# Nanobody variants against a Campylobacter beta-lactamase

Target, Campylobacter beta-lactamase: MKKTLLLFVVALCAFGGDFEDGLEAYTKADFKTAFDKFSIACEANNGDACTKLGSMYYFSRGVKADKQKAFELFTKACDANSKDGCSSLGGMYKKGESVSADAQKAQELFEKACELKEGYSCSVAGSYYLEKQTPEGFKKAKEFFDKSCSLGDKMGCQFAGDLRRSKRL

Starting nanobody, numbered sequentially along the chain: QVQLVESGGGMVQPGGSLRLSCAASGFTLSYLYLSWVRRAPGKGPEWVSTINVLLGTTNYADSVKGRFTISRDNAKNTLYLQMNSLKPEDTALYYCAAFSFSDFEWHWGQGTQVTVSS

The two are predicted to dock like this:
Amino acid sequence: MKKTLLLFVVALCAFGGDFEDGLEAYTKADFKTAFDKFSIACEANNGDACTKLGSMYYFSRGVKADKQKAFELFTKACDANSKDGCSSLGGMYKKGESVSADAQKAQELFEKACELKEGYSCSVAGSYYLEKQTPEGFKKAKEFFDKSCSLGDKMGCQFAGDLRRSKRL
Amino acid sequence: QVQLVESGGGMVQPGGSLRLSCAASGFTLSYLYLSWVRRAPGKGPEWVSTINVLLGTTNYADSVKGRFTISRDNAKNTLYLQMNSLKPEDTALYYCAAFSFSDFEWHWGQGTQVTVSS
């Protein structure tokens, strides 16, 4: 009884359990349960749960929209190496949402998301180097677009193809 | 907030030419791609042509290749579509679309009508 209760409590505090329960509830549009489960998992430093919770505040899913809270949660998510958290935070810096717009900070966050294998963010990162229109920038952009493509982002494949056809490498 | 305004549509006989224009209105945007998309009566959207603004590379749908030319004027921030050897099948509402580097999203205009008929 006491050993079973202790094991059950430890299992209930497992980070993967609450996050998966939150995802299941979210898929069923049970946003109250999803919010509660993602909150528990995020407090336990599950970065992906922090990302989902931040998105619920950002898009008003089961809670009143609050972009300042979303910004704080995406920051925590990225600090916990959530690739989607870093990408979302990068987007907020790019647009100046709840923070002054900062293109350099946005670029750093998209590059981190890319390192964490977020394919879209690799395309965004590559476009920063492409926009410099220098030989070194084109080489760096190719590296990012190739990685984006390999991660399944069709936009990255298109950018790499365009760059190759331009003969700027 | 982004507004794209197409112009230059109209009626033309088969074999004729038209030049479409698309201008950004209200503010300056950094574009990565500029595209033309058309919607014929009773049909879904059909991609026509795209230009990569930074690299100058262009791409065309097979149905228009050799007849249509996409270009832009950097100084005026204006996209063009030169349409030659027009066919009745080119009759459509033509939309300008821009992929913005600023938000990494597509922005659309309201379209300009092209009618090719005898």

All structures and changes in binding were predicted by computation, and none was checked by measurement.

## Step 1: Leu55→Phe

Consider Leu55→Phe: it was predicted to hurt binding relative to the reference, the best design so far and initially the starting nanobody. In the binder's CDR2 loop, Leu55 had rested against target Leu130, Asp162, Leu163 and Ser166, with a backbone hydrogen bond to Arg168. The variant could not be placed reliably, perhaps because a rigid ring fitted this site poorly.

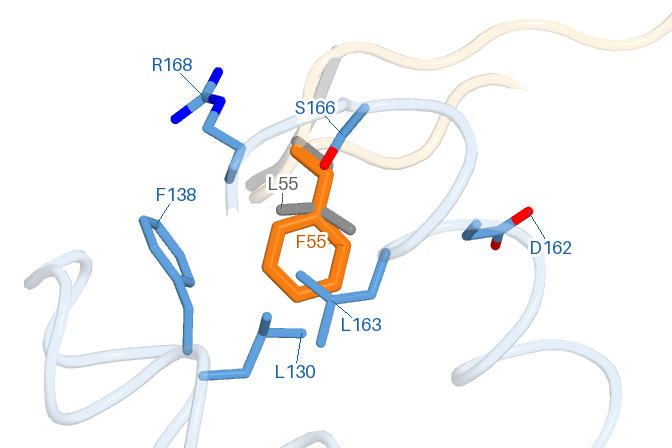
Leu55→Phe laid onto the earlier pose, with the old side chain gray, the new one orange, and target residues including Leu130 and Leu163 blue. Here and below, any dashes link polar atoms that lie close in one sampled model; only those that persist from model to model count as bonds in the text.

## Step 2: Phe104→Met

For Phe104→Met, predicted affinity was lower than the reference's. The binder's Phe104, in CDR3, had lain against target Tyr120, Ser123, Val124 and Phe159. Methionine, hydrophobic but flexible, gave no dependable pose, suggesting that this patch preferred a broad, flat ring.

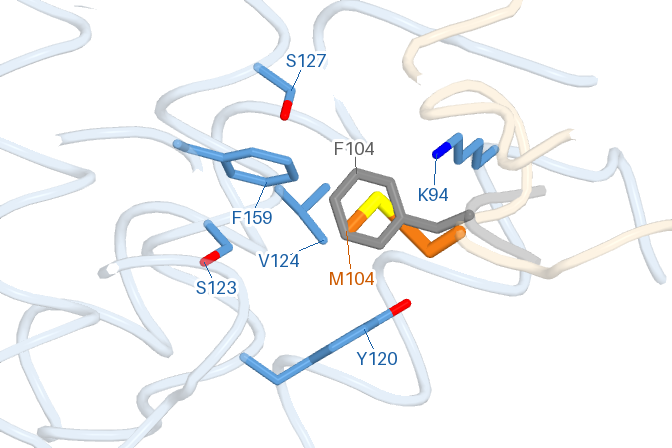
Phe104→Met beside target Tyr120, Ser123, Val124 and Phe159.

## Step 3: Leu54→Gly + Ser102→Thr + Phe104→Val

Following Leu54→Gly + Ser102→Thr + Phe104→Val, computed affinity decreased. Binder Leu54 had touched target Leu130 and Glu131 and made a backbone hydrogen bond to Gln133, while binder Ser102 only grazed target Lys94. Shrinking the leucine and phenylalanine may have removed useful nonpolar surface, but the pose was uncertain and no mutation could be blamed individually.

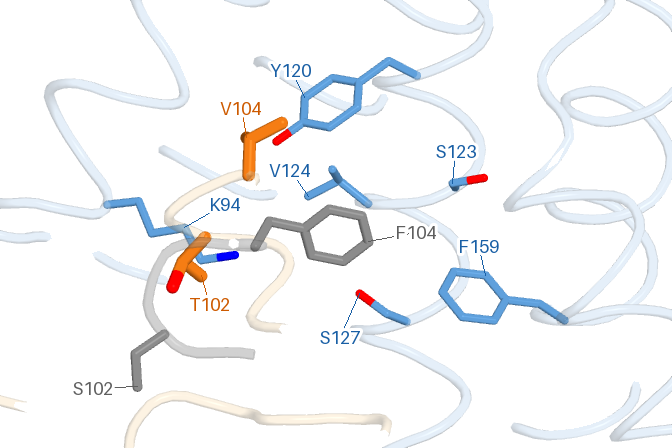
Phe104→Val + Ser102→Thr overlaid on the earlier pose, near target Lys94, Tyr120 and Phe159.

## Step 4: Leu55→Tyr

The prediction for Leu55→Tyr was a probable loss in affinity. No trustworthy arrangement replaced the leucine's contacts around target Leu130 and Leu163. As with phenylalanine, aromatic bulk seemed unsuitable, and a hydroxyl did not rescue it.

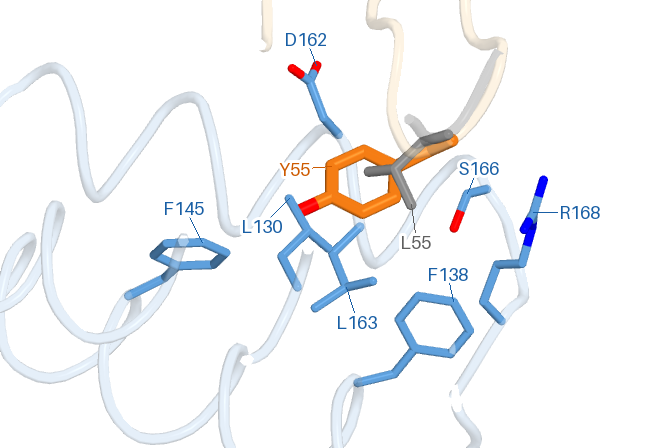
Leu55→Tyr overlaid on the earlier pose, among target Leu130, Phe138, Phe145 and Leu163.

## Step 5: Thr57→Lys + Phe104→His

Set against the reference, Thr57→Lys + Phe104→His was modelled as a weaker binder. Binder Thr57 had lain against target Arg165 and Ser166, so lysine may have brought like charges together. Histidine also offered a smaller, more polar ring to the patch around target Val124. Without a reliable pose, either explanation remained tentative.

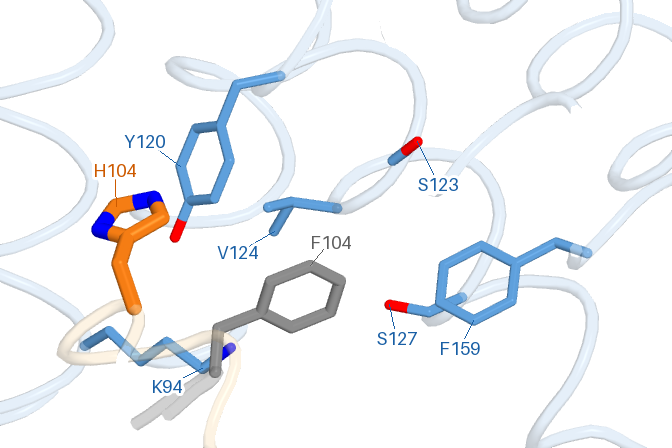
Phe104→His overlaid on the earlier pose, beside target Tyr120, Val124 and Phe159.

## Step 6: Leu55→Gln

In the Leu55→Gln variant, the predicted interaction was weakened, and its geometry was unresolved. Glutamine is close to leucine in size but polar, so the site by target Leu130 and Leu163 appeared to need hydrophobic character as well as a suitable shape.

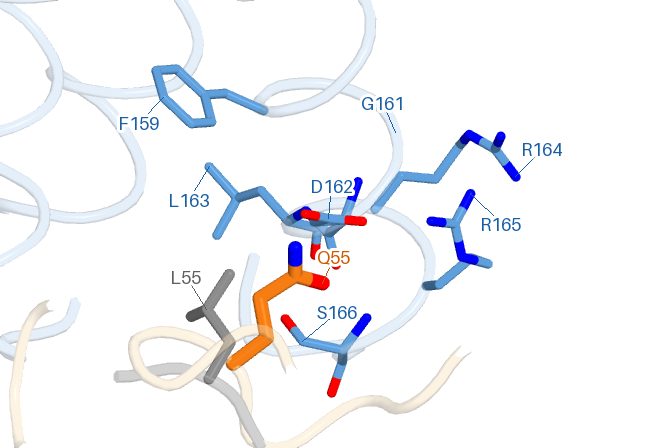
Leu55→Gln overlaid on the earlier pose, near target Asp162, Leu163 and Ser166.

## Step 7: Leu32→Ile + Thr57→His

Consider Leu32→Ile + Thr57→His: the pair was predicted to hurt binding. Binder Leu32, in CDR1, had touched target Phe159. Isoleucine moved the branch nearer the backbone, while histidine added bulk where threonine had met target Arg165 and Ser166. No dependable structure showed which mattered.

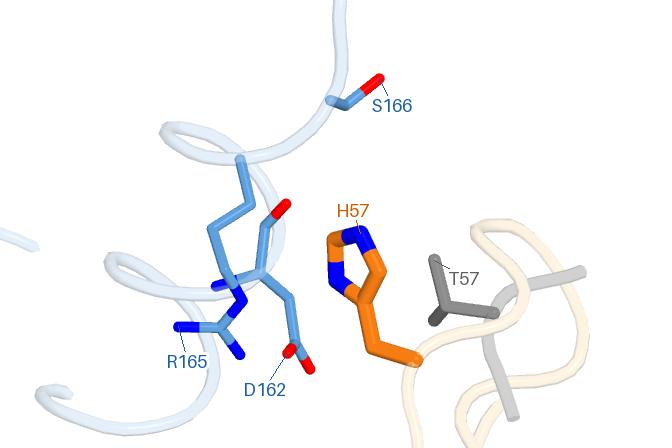
Thr57→His beside target Asp162, Arg165 and Ser166.

## Step 8: Thr57→Val

For Thr57→Val, predicted affinity was far higher than the reference's. Valine kept the contacts with target Arg165 and Ser166 and added Asp162, against which binder Asn52 now also rested.

Valine has nearly threonine's shape, with a methyl replacing the hydroxyl. Even charged helical residues expose nonpolar carbons, and valine plausibly covered these without the cost of stripping water from a hydroxyl. This variant became the reference.

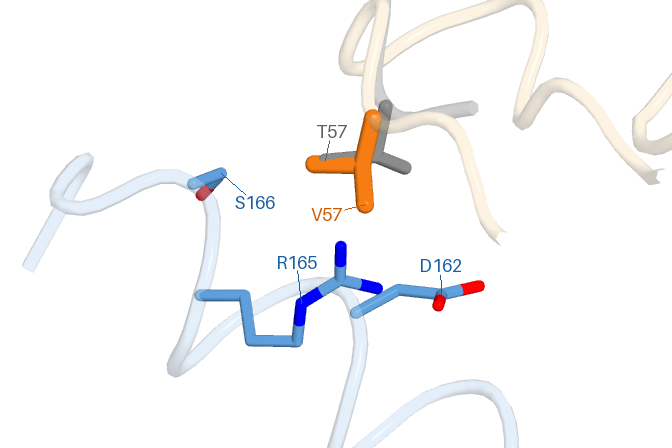
Thr57→Val beside target Asp162, Arg165 and Ser166.

## Step 9: Leu55→Tyr + Ser102→Thr

Following Leu55→Tyr + Ser102→Thr, computed affinity fell sharply from the new reference, and no convincing pose emerged. Tyrosine alone had already fared poorly at the site by target Leu130, making it the likelier cause, although the threonine was never tested separately.

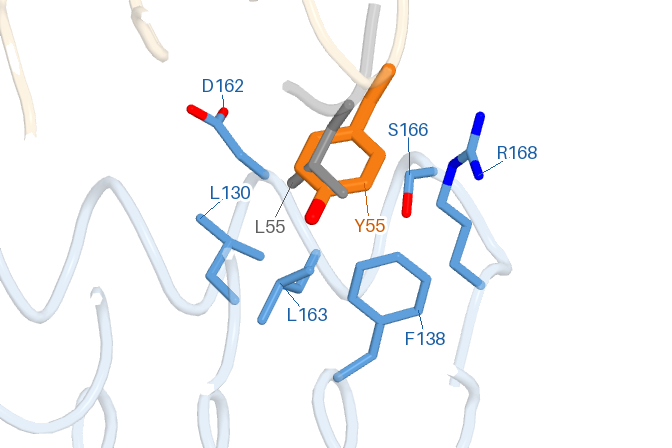
Leu55→Tyr among target Leu130, Phe138, Leu163 and Arg168.

## Step 10: Asn52→Phe + Phe99→Leu

The prediction for Asn52→Phe + Phe99→Leu was a probable gain in affinity. Binder position 52 traded its hydrogen bond to target Asp162 for packing against Leu130, Phe159 and Asp162. In CDR3, Leu99 retained target Met155 and reached Phe159.

Elsewhere, binder Leu32, Leu55 and Trp106 gained target Ser127, Phe138 and Met155, respectively, while binder Leu55 lost target Asp162 and binder Val57 lost target Arg165. Broader hydrophobic contact may have explained the result, though neither mutation was isolated. Both entered the reference.

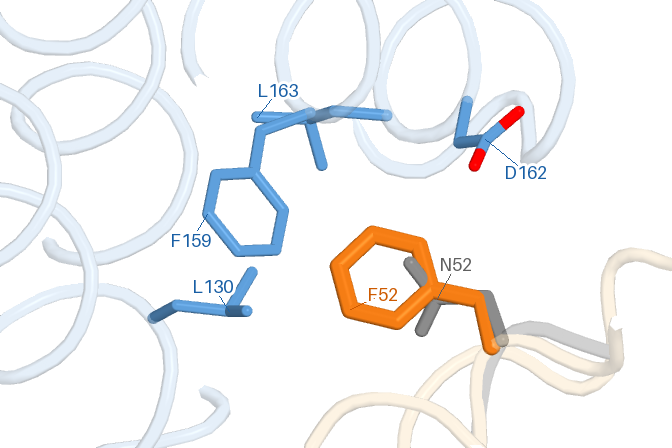
Asn52→Phe beside target Leu130, Phe159, Asp162 and Leu163.

## Step 11: Ser100→Pro

Set against the reference, Ser100→Pro was modelled as a roughly equivalent binder. Neither residue at this CDR3 position touched the target steadily. Shifts elsewhere seemed to cancel: binder Val57 regained target Arg165, for example, while binder Leu55 lost target Leu130 and Leu163. The reference stayed unchanged.

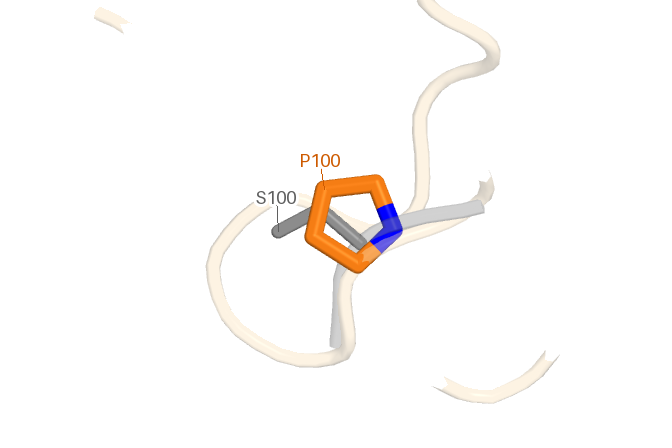
Ser100→Pro, with no target residue close enough to be drawn.

## Step 12: Tyr33→Gly + Leu99→Trp + Phe101→Thr

In the Tyr33→Gly + Leu99→Trp + Phe101→Thr variant, the predicted interaction was greatly weakened. Binder Tyr33 had covered target Met155, Gln158 and Phe159 and hydrogen-bonded to Asp162. Binder Phe101 had met target Ser127, Tyr128 and Glu131. Losing either ring, or crowding target Met155 with tryptophan, could have been responsible, but the complex was too uncertain to tell.

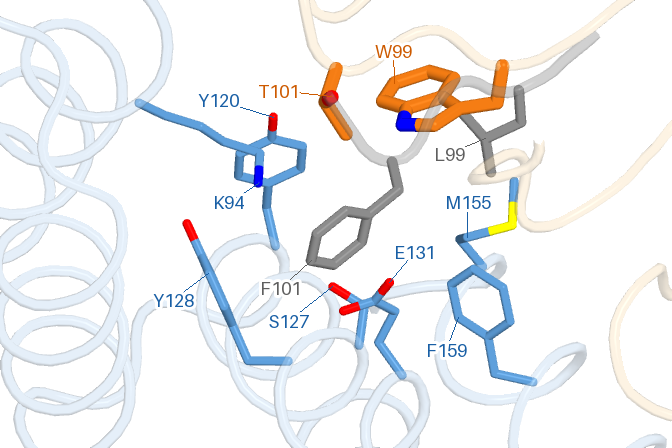
Phe101→Thr + Leu99→Trp overlaid on the earlier pose, near target Tyr128, Glu131, Met155 and Phe159.

## Step 13: Phe101→Leu

Consider Phe101→Leu: it left predicted binding about the same. Leucine preserved the backbone hydrogen bond to target Lys94 and contact with Glu131, but lost Ser127 and Tyr128. Binder Leu32 also lost target Phe159. The ring therefore seemed dispensable, although the reference kept it.

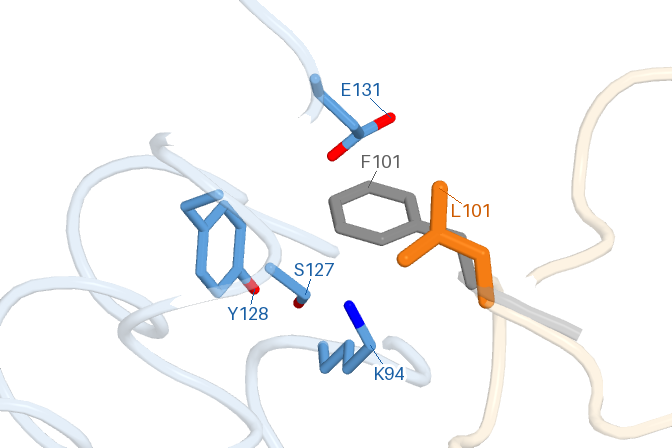
Phe101→Leu beside target Lys94, Ser127, Tyr128 and Glu131.

## Step 14: Phe101→Leu + Phe104→Gln

For Phe101→Leu + Phe104→Gln, predicted affinity was far lower than the reference's. Binder Gln104 still touched target Tyr120 and Val124 but lost Ser123 and Phe159, and binder Trp106 left target Met155. Because Phe101→Leu alone had been roughly neutral, the loss pointed to glutamine, whose polar amide presumably covered this patch poorly.

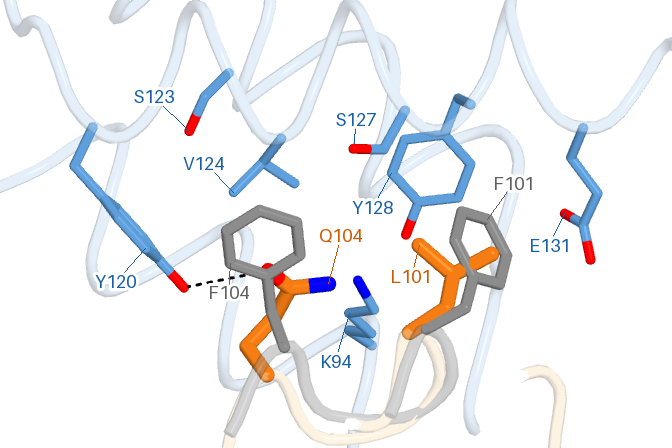
Phe104→Gln + Phe101→Leu near target Lys94, Tyr120, Val124 and Glu131.

## Step 15: Tyr33→Ile + Leu55→Trp + Leu99→Tyr

Following Tyr33→Ile + Leu55→Trp + Leu99→Tyr, computed affinity dropped steeply, and the binder could not be positioned with confidence. Isoleucine had no hydroxyl to offer target Asp162, while large rings replaced leucines beside target Leu130 and Met155. Crowding would have matched the earlier aromatic results at binder position 55, but the effects were inseparable.

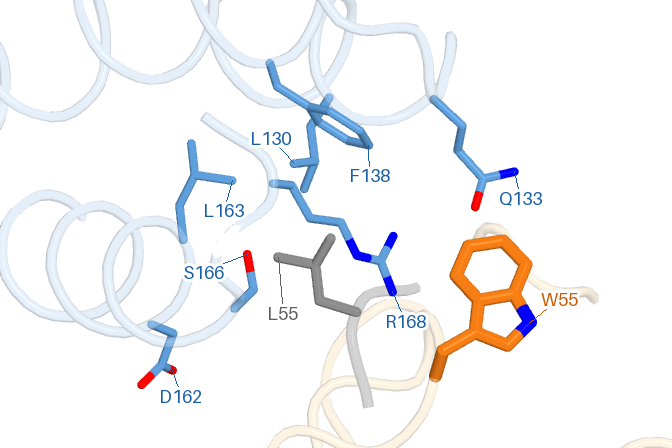
Leu55→Trp overlaid on the earlier pose, among target Leu130, Phe138, Leu163 and Arg168.

## Step 16: Phe52→Asn + Leu54→Pro + Ser100→Pro

The prediction for Phe52→Asn + Leu54→Pro + Ser100→Pro was a probable gain in affinity. Binder Asn52 recovered its hydrogen bond to target Asp162, giving up Leu130 and Phe159. Binder Pro54 kept target Leu130, lost Glu131 and made a backbone hydrogen bond to Gln133, while binder Pro100 made no steady contact.

New hydrogen bonds joined binder Ser30 to target Glu131 and the backbone of binder Phe104 to target Tyr120. Binder Leu55 regained target Asp162, and binder Leu99 lost target Phe159. The prolines may have stiffened the loops favorably, but Ser100→Pro alone had changed little, and credit belonged to the combination. It became the reference.

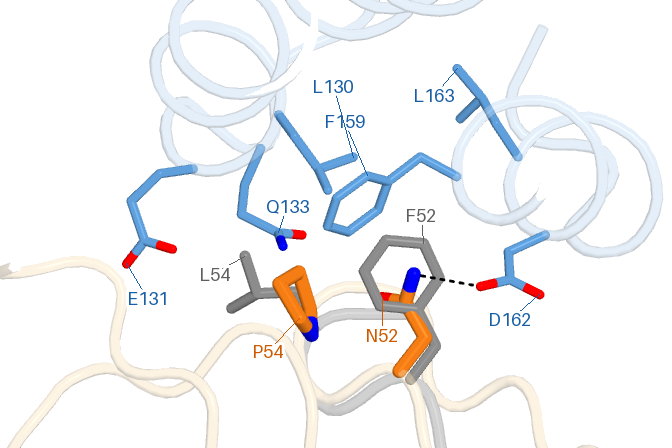
Leu54→Pro + Phe52→Asn near target Leu130, Glu131, Gln133 and Asp162.

## The final design

The best design came from step 16 and was predicted to bind far better than the start. With Asn52 restored, it carried Leu54→Pro + Thr57→Val + Phe99→Leu + Ser100→Pro.

Final sequence: QVQLVESGGGMVQPGGSLRLSCAASGFTLSYLYLSWVRRAPGKGPEWVSTINVPLGVTNYADSVKGRFTISRDNAKNTLYLQMNSLKPEDTALYYCAALPFSDFEWHWGQGTQVTVSS

Its confidently modelled interface also included hydrogen bonds from binder Thr58 and Asn59 to target Arg165, and a salt bridge between binder Glu105 and target Lys95.

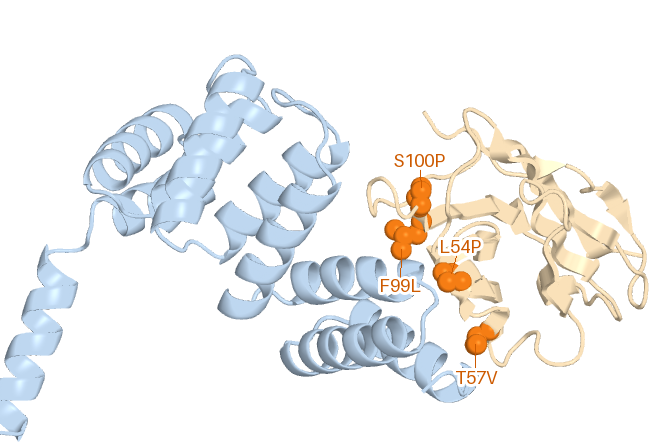
The final complex, with the target pale blue, the binder pale orange, and side chains differing from the start as orange spheres.

## What this target wanted from a binder

The predictions favored closely fitted hydrophobic side chains against the target's helices: leucine at binder position 55 beside target Leu130 and Leu163, phenylalanine at 104 against target Tyr120, Val124 and Phe159, and compact valine at 57 by target Asp162 and Ser166. In the best model, binder Tyr33, Asn52 and Asn59 supplied hydrogen bonds to target Asp162.

Binder position 101 accepted phenylalanine or leucine. Phe52, Pro54, Leu99 and Pro100 accompanied predicted gains only in combinations.

The predictions disfavored aromatic residues or glutamine at binder position 55, and every replacement tried for Phe104. Lysine or histidine at 57, tryptophan or tyrosine at 99, and removal of Tyr33 also looked unfavorable, though each was tested only alongside other mutations.